The target is ribonuclease P protein component from Candidatus Woykebacteria.

Target sequence: MLPKQNRLNLAKFFPIFKKYAYAQKTPLFTLLWKTKVDYEYPRIGFVVSNKIGKAVVRNRIRRILREVVRESLGDLQPKLDLIIIANFKTGQANFEQLKTMYTPTLERICSKIKQ

Starting antibody Fv, with heavy chain (HC) and light chain (LC) each numbered sequentially: VH: QVQLVQSGAEVKKPGSSVKVSCKASGGSDSLDYFSWVRQAPGQGLEWMGWINVNLGYANYAQKFQGRVIITADESSNTAYMELNSLKSEDTAVYYCAKDAFEGGLNDIVKLYVALGIWGQGTMVTVSS VL: DIVLTQTPLSLPVSLGDQASISCRSSQSVVDDDGIDLFHWYLQKPGQSPKLLIYKASYLASGVPDRFSGSGSGTDFTLKISRVEAEDLGVYFCSQLSEDYEETFGAGTKLELK

Predicted structure:
């Protein structure tokens, strides 16, 4: 479970997220991010597609993604909102597969933001 | 590419409701926003609202607030627009549309809200 | 509410003419990254609208290079260098407001003289 300061309220912010967001697709998920937001900590939201499976499967994937992201919190900039959208292929993924795909994706995003 | 197929034409009486469906096919696997736009005969385009399929959040044009309900079924990749308390001025072609999303795997893309994919339209006629 | 005003409302042309359509927004449509959230659509007779130009100046896939878009902020222009029969129809400008409401201009009908 992420610290409260690092949780993005999707109900409040997702309706306006598209105006300034960037996107990067991978085979298992899509990352969306906005910079220059009015909040001093990175905030992360998780969206798990209903196509992945039943609630038990979706909750497992959500838990794994939270753990993968939690390991990266120290690498994230302030004033960053990040949403991870898991697609239907993610239902069979384990922690190592998600981490292996997430880490280089995040590195590309962080490099883009610093430029 | 993604195609949008809408339900068939409908004839309705004043005071009734209509529910139009819009099914996306062709393999969209990312952000799924469906927008609804209508066009009365001989008139321009009028935006009604949009929904994010993944979260089920809808945003409505102020003119339609309280009369329109936009919903979606993520598992079937289908959006629905229901318009209640129909009047003769609601006679129009109703379109669904989706945002264009540029880029392949690992491309970084700035999102913009352009309706790149349109359904064929559903004629709704409201007559007494 | 942002209002888009298109001029002219009707544009009679001969094939091969240049054509120019203007759209003025009541408020700026540029975002914090300097990107105009402003688009052009073409609706040919009996068809659904189709995206023609996005982000003010980028041609949608399959759109021939005789089309161009220009402008920023509040004033936008669509140009056709040599009108062909397939270009006839109604052109709509559109924008996404800060309240995430889309609005459309009233349309410009491009038609033969």
């Amino acid at each position: 479970m992420l610290p409260k300061q690092n949780r993005l309220n999707l109900a409040k912010f997702f309706p306006i997220f598209k105006k300034y967001a960037y996107a990067q697709k991978t085979p298992l998920f899509t990352l969306l991010w906005k910079t220059k937001v009015d909040y001093e900590y990175p905030r992360i939201g998780f969206v798990v597609s209903n196509k992945i499976g039943k609630a038990v499967v979706r909750n497992r994937i959500r838990r794994i993604l939270r753990e993968v992201v939690r390991e990266s919190l120290g690498d994230l900039q302030p004033k960053l909102d990040l949403i991870i959208i898991a697609n239907f292929k993610t239902g069979q993924a384990n922690f190592e597969q998600l981490k292996t795909m997430y880490t280089p994706t995040l590195e590309r995003i962080c490099s883009k933001i610093k430029q | 590419q993604v195609q949008l197929v809408q339900s068939g034409a409908e004839v309705k009486k004043p005071g009734s409701s209509v529910k139009v469906s819009c099914k996306a096919s062709g393999g969209s696997d990312s952000l799924d926003y469906f927008s609804w736009v209508r066009q009365a005969p001989g008139q321009g385009l009028e935006w009604m609202g949009w929904i994010n399929v993944n979260l089920g959040y809808a945003n409505y044009a102020q003119k339609f607030q309280g009369r329109v309900i936009i919903t979606a079924d993520e598992s079937s990749n289908t959006a629905y627009m229901e318009l209640n308390s129909l009047k003769s001025e609601d006679t129009a072609v109703y379109y669904c549309a989706k945002d264009a999303f540029e880029g392949g795997l690992n491309d970084i893309v700035k999102l913009y809200v352009a309706l790149g994919i349109w359904g064929q339209g559903t004629m709704v006629t409201v007559s007494s | 509410d942002i209002v888009l005003t298109q001029t002219p409302l009707s544009l009679p042309v001969s094939l091969g003419d240049q054509a120019s359509i203007s759209c003025r927004s009541s408020q700026s449509v540029v975002d914090d990254d300097g990107i105009d959230l402003f688009h052009w659509y073409l609706q040919k007779p009996g068809q659904s609208p189709k995206l023609l130009i996005y982000k003010a100046s980028y041609l949608a896939s399959g759109v021939p290079d005789r089309f161009s878009g220009s402008g920023s902020g509040t004033d936008f222009t669509l140009k056709i260098s040599r009108v062909e029969a397939e270009d006839l129809g109604v052109y709509f400008c559109s924008q996404l407001s800060e309240d995430y409401e889309e609005t459309f201009g009233a349309g410009t009908k491009l038609e033969l003289k």

All structures and interface effects described here are computational predictions, not measurements.

## Design 1: three loops

Swapping HC Ser30 to Arg, HC Leu111 to Ser and LC Asp31 to Ser gives a design that ranks worse than the start. HC Leu111 packs on target Lys18, Ala21 and Ala23 and shares a backbone hydrogen bond with Ala21, whereas serine only grazes Lys36. HC Arg30 gains packing on target Tyr22, but LC Ser31 loses it on Tyr20. The binder shifts, breaking salt bridges to target Lys18, Lys25 and Lys36.

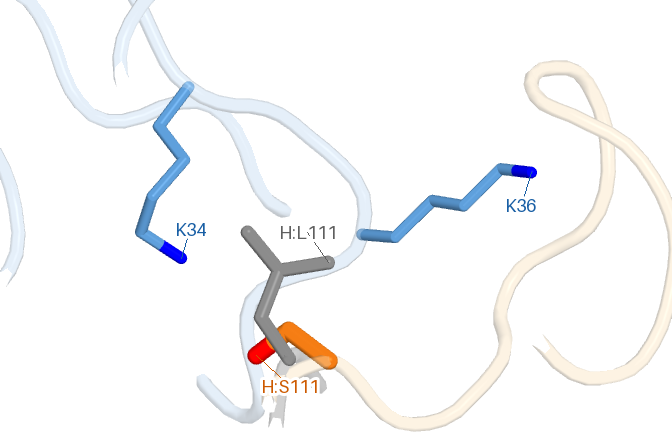
HC Leu111 to Ser near target Lys34 and Lys36, with the old side chain gray, the new one orange and target residues blue. These views use one predicted model apiece and draw its polar contacts as dashes; the text goes by what most predictions agree on, which may be fewer bonds.

## Design 2: LC position 33

LC Asp33 to Leu is predicted to impair binding severely. The aspartate forms a salt bridge with target Lys36, and with leucine the binder cannot be placed reliably. Losing that charge pair is the likely cause.

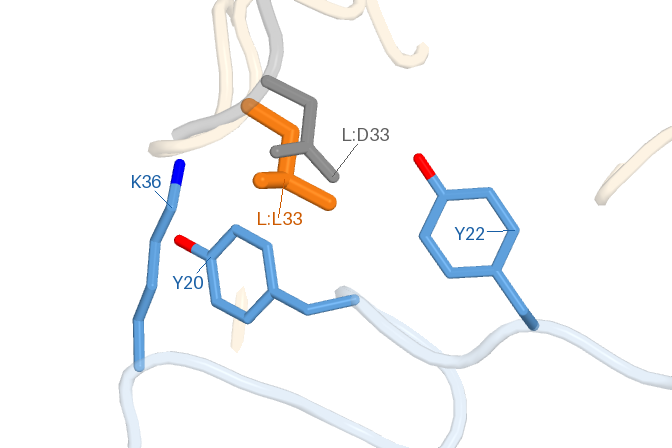
LC Asp33 to Leu near target Tyr20, Tyr22 and Lys36.

## Design 3: HC position 110

With HC Lys110 to Val, the design ranks far worse. Lysine lies against target Tyr20 and Tyr22, while the valine variant has no dependable binding mode. A long, positively charged side chain probably suits these aromatic rings better than a short, branched one.

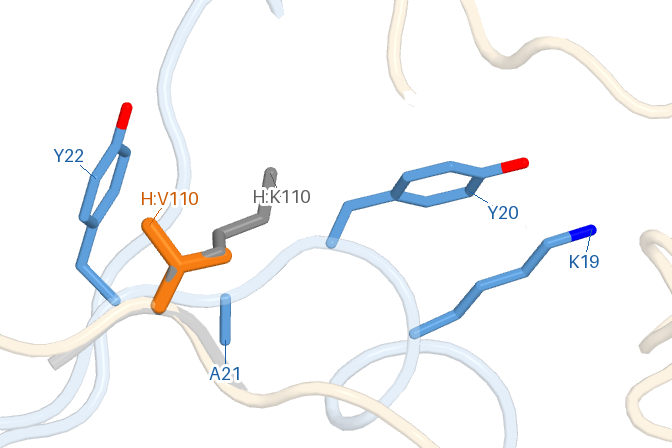
HC Lys110 to Val beside target Tyr20 and Tyr22.

## Design 4: HC position 33

HC Tyr33 to Phe outperforms the start in silico and becomes the running best. Phenylalanine keeps the packing on target Lys18 and adds Phe14, while the LC Ser97 backbone gains a hydrogen bond to target Lys19. Removing the hydroxyl may let the ring settle against this helix's nonpolar surface.

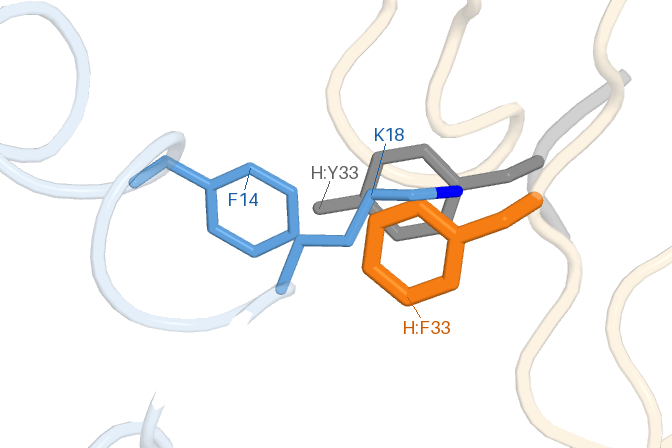
HC Tyr33 to Phe beside target Phe14 and Lys18.

## Design 5: the CDR2 loops

Combining HC Leu55 to Asn, HC Tyr57 to Glu and LC Ala60 to Glu sharply reduces predicted binding. In the running best, HC Leu55 covers target Phe14 and Val47, HC Tyr57 covers Leu10, Ala11 and Phe14, and LC Ala60 makes no lasting contact. The variant's placement is uncertain, plausibly because polar groups now face a hydrophobic patch.

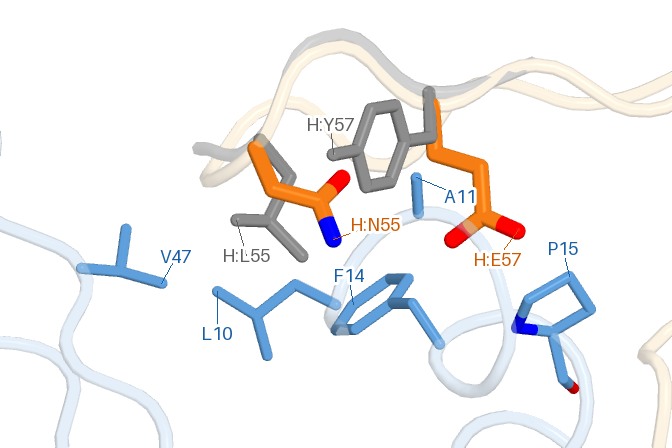
HC Tyr57 to Glu and HC Leu55 to Asn near target Leu10, Ala11, Phe14 and Val47.

## Design 6: CDR-H2 and CDR-H3

Together, HC Tyr57 to Ile, Asn106 to Asp and Asp107 to Gly underperform the running best in silico. Isoleucine retains target Ala11 but loses Leu10 and Phe14. HC Asn106 hydrogen bonds with target Gln24, Lys25 and Arg108, whereas aspartate merely brushes Arg108. Position 107 stays peripheral, and no single swap can be blamed.

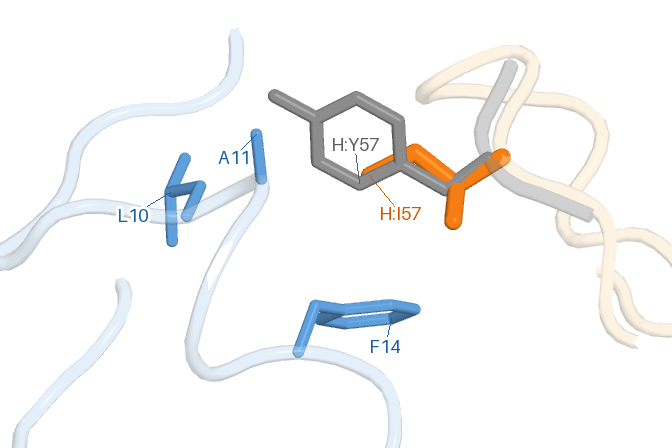
HC Tyr57 to Ile near target Leu10, Ala11 and Phe14.

## Design 7: along CDR-H3

Predicted binding is improved by HC Asp107 to Gly, Val109 to Ile and Val113 to Gly, and all three carry forward. Isoleucine keeps the backbone hydrogen bond with target Ala23 and adds packing on Ala23 and Lys25. Neither glycine makes much contact. CDR-H1 gains contacts with target Ala23, Lys51 and Ile85, while HC Asn106 loses its bonds to Gln24 and Lys25. The credit belongs to the set.

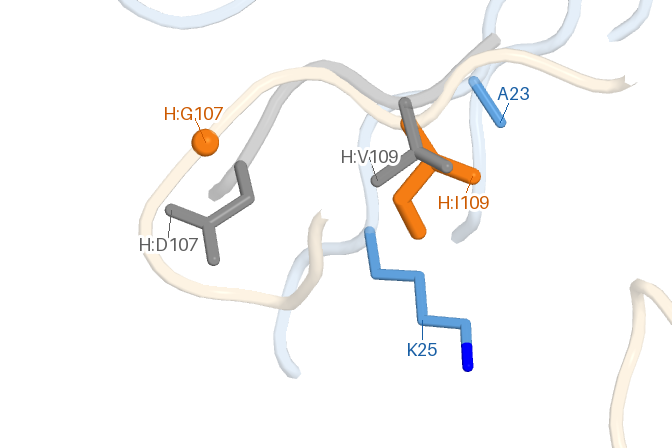
HC Val109 to Ile and HC Asp107 to Gly near target Ala23 and Lys25.

## Design 8: HC position 111

HC Leu111 to Lys ranks far below the running best. Leucine packs on target Ala21 and pairs with its backbone, but lysine leaves no convincing complex. Either residue could form the backbone bond, so the side chain's hydrophobic fit probably matters.

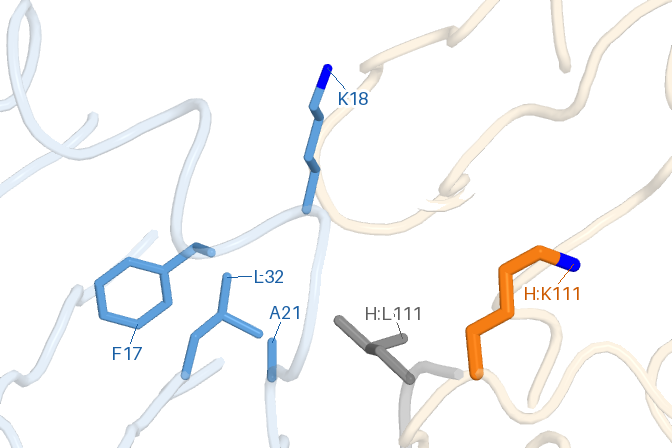
HC Leu111 to Lys near target Phe17, Lys18, Ala21 and Leu32.

## Design 9: HC position 110

Predicted binding falls steeply with HC Lys110 to Glu. Lysine packs on target Tyr22 and hydrogen bonds to the Tyr20 backbone, while glutamate holds no contact. The binder moves, and CDR-H1 loses target Thr30, Lys51 and Ile85. Like valine, glutamate lacks lysine's reach and hydrogen-bond-donating tip, which may explain both results.

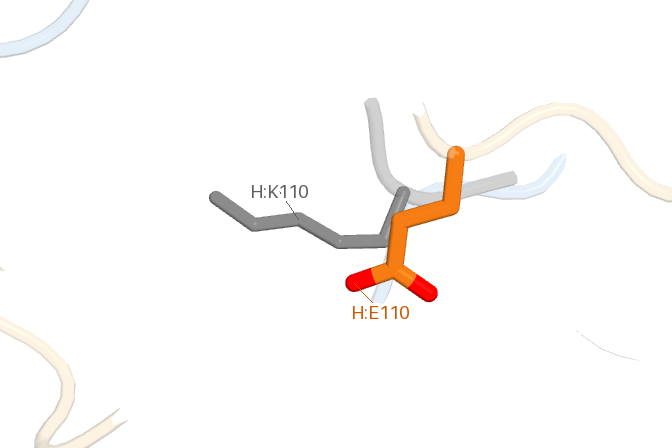
HC Lys110 to Glu, with no target residue close enough to draw.

## Design 10: both chains

A design with HC Leu55 to Ile, LC Asp33 to Glu and LC Asp99 to Val ranks worse. HC position 55 trades target Ile83 for Phe14 and Val47, and LC position 99 stays out of contact. LC Glu33 keeps aspartate's hydrogen bond to target Tyr22 but loses the Lys36 salt bridge. That bridge may depend on length as well as charge, though the swaps are not separated.

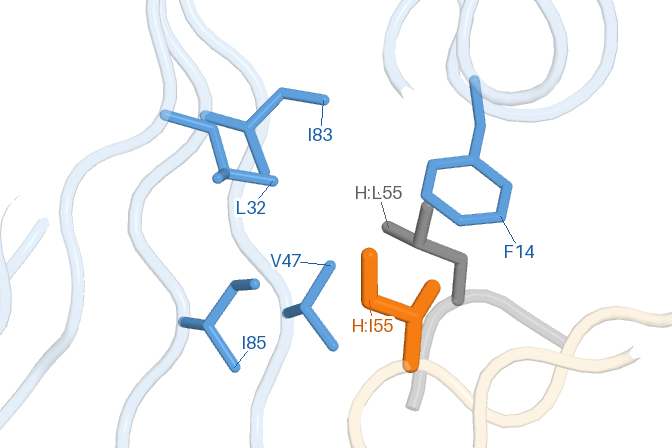
HC Leu55 to Ile near target Phe14, Val47 and Ile83.

## Design 11: HC position 58

HC Ala58 to Ile strongly underperforms in silico. Alanine only skims target Phe14, yet with isoleucine no trustworthy complex emerges. The contacts do not explain this, although added bulk might distort CDR-H2.

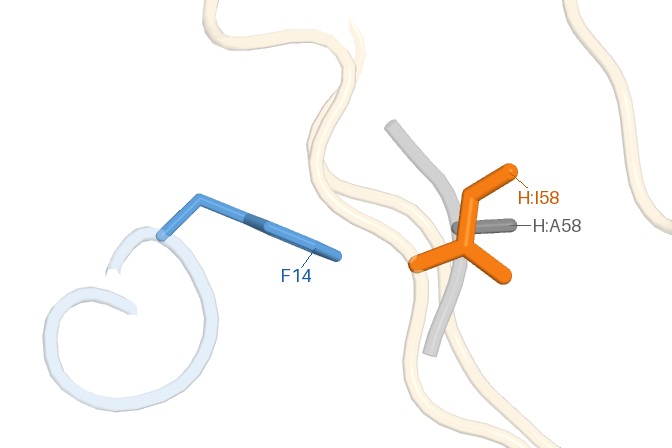
HC Ala58 to Ile near target Phe14.

## Design 12: CDR-H1 and CDR-H3

The swaps HC Phe33 to Met, Leu105 to Pro and Leu111 to Tyr are predicted to impair binding greatly. In the running best, HC Phe33 packs on target Phe17 and Lys18, HC Leu111 packs on Ala21, and HC Leu105 grazes Gln24. The variant cannot be positioned with confidence. Altered packing or proline's rigid backbone could be responsible.

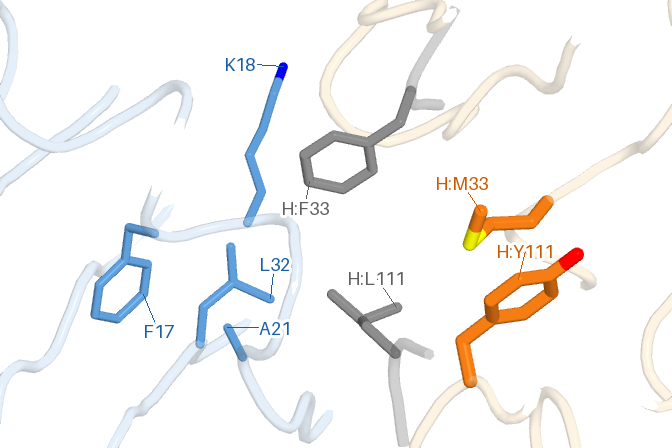
HC Leu111 to Tyr and HC Phe33 to Met near target Phe17, Lys18 and Ala21.

## Design 13: HC position 113

After HC Gly113 to Thr, the design ranks far worse. Threonine packs on target Lys18, which glycine only brushes. CDR-H3 gains further contacts, but HC Ser28, Leu31 and Trp50 lose target Lys51, Ala23 and Phe14, respectively. A branched side chain may reseat the loop, but earlier designs accommodate valine here, and the contacts do not explain so large a drop.

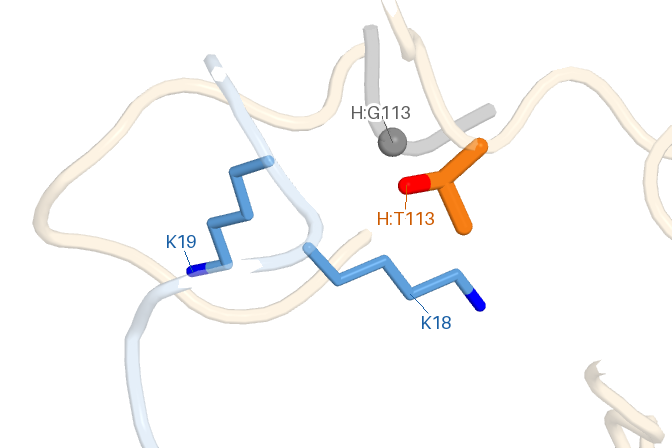
HC Gly113 to Thr beside target Lys18 and Lys19.

## Design 14: HC position 106

HC Asn106 to Asp is predicted to improve binding and becomes the running best. Asparagine has no stable contact at this stage. Aspartate forms a salt bridge with target Lys112, and its backbone hydrogen bonds to Arg108, so a negative charge appears to suit this basic helix. The same swap makes no such bridge in design 6, suggesting that the benefit depends on the surrounding residues.

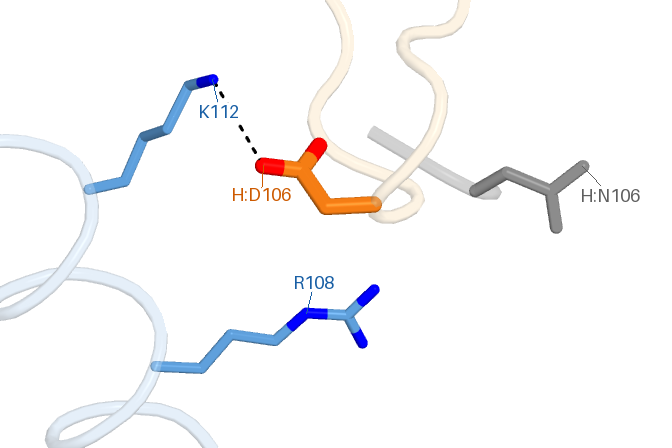
HC Asn106 to Asp near target Arg108 and Lys112.

## Design 15: three loops

Predicted binding is greatly reduced by HC Asp29 to Tyr, HC Leu111 to Ala and LC Tyr100 to His. The swaps remove the acid that pairs with target Lys25 and shorten the side chain resting on Ala21, while LC Tyr100 has only slight contact with target Lys19 to lose. The resulting complex is too uncertain to apportion the effect.

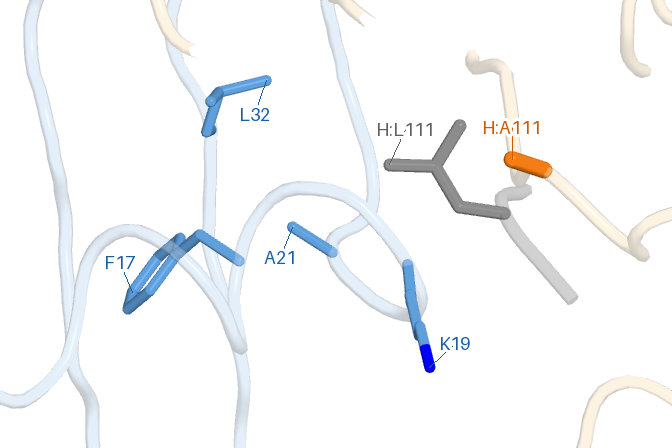
HC Leu111 to Ala near target Phe17, Lys19, Ala21 and Leu32.

## What the predictions favor

Design 14 is the overall best and ranks far better than the start, with a confidently predicted interface. It carries HC Tyr33 to Phe, Asn106 to Asp, Asp107 to Gly, Val109 to Ile and Val113 to Gly, and its LC is unchanged.

Final sequence: VH: QVQLVQSGAEVKKPGSSVKVSCKASGGSDSLDFFSWVRQAPGQGLEWMGWINVNLGYANYAQKFQGRVIITADESSNTAYMELNSLKSEDTAVYYCAKDAFEGGLDGIIKLYGALGIWGQGTMVTVSS VL: DIVLTQTPLSLPVSLGDQASISCRSSQSVVDDDGIDLFHWYLQKPGQSPKLLIYKASYLASGVPDRFSGSGSGTDFTLKISRVEAEDLGVYFCSQLSEDYEETFGAGTKLELK

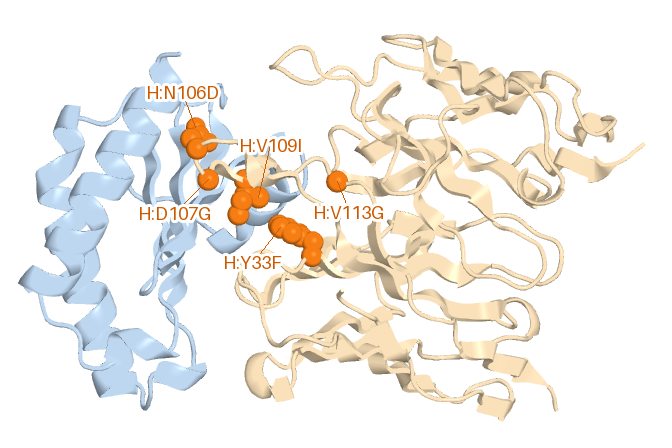
The final complex, with the target pale blue, the binder pale orange and side chains that differ from the start as orange spheres.

The predictions favor a CDR-H3 that pairs with the target strand through backbone bonds, from HC Ile109 to Ala23 and from HC Leu111 to Ala21. Hydrophobic side chains suit both positions, with leucine preferred at 111. Between them, HC Lys110 supplies a long, basic side chain against target Tyr22.

The target helix spanning Leu10 to Lys18 is best covered by aromatic and nonpolar residues: HC Phe33, Trp50, Leu55 and Tyr57. Around this packing, the modelled interface pairs aspartates with target lysines: HC Asp29 with Lys25, HC Asp99 with Lys18, HC Asp106 with Lys112 and LC Asp33 with Lys36.

The predictions disfavor removing the acid at LC position 33, replacing HC Lys110 or Leu111, and enlarging HC Ala58 or Gly113. Polar residues facing target Phe14 also look unfavorable, though that evidence comes from combined swaps.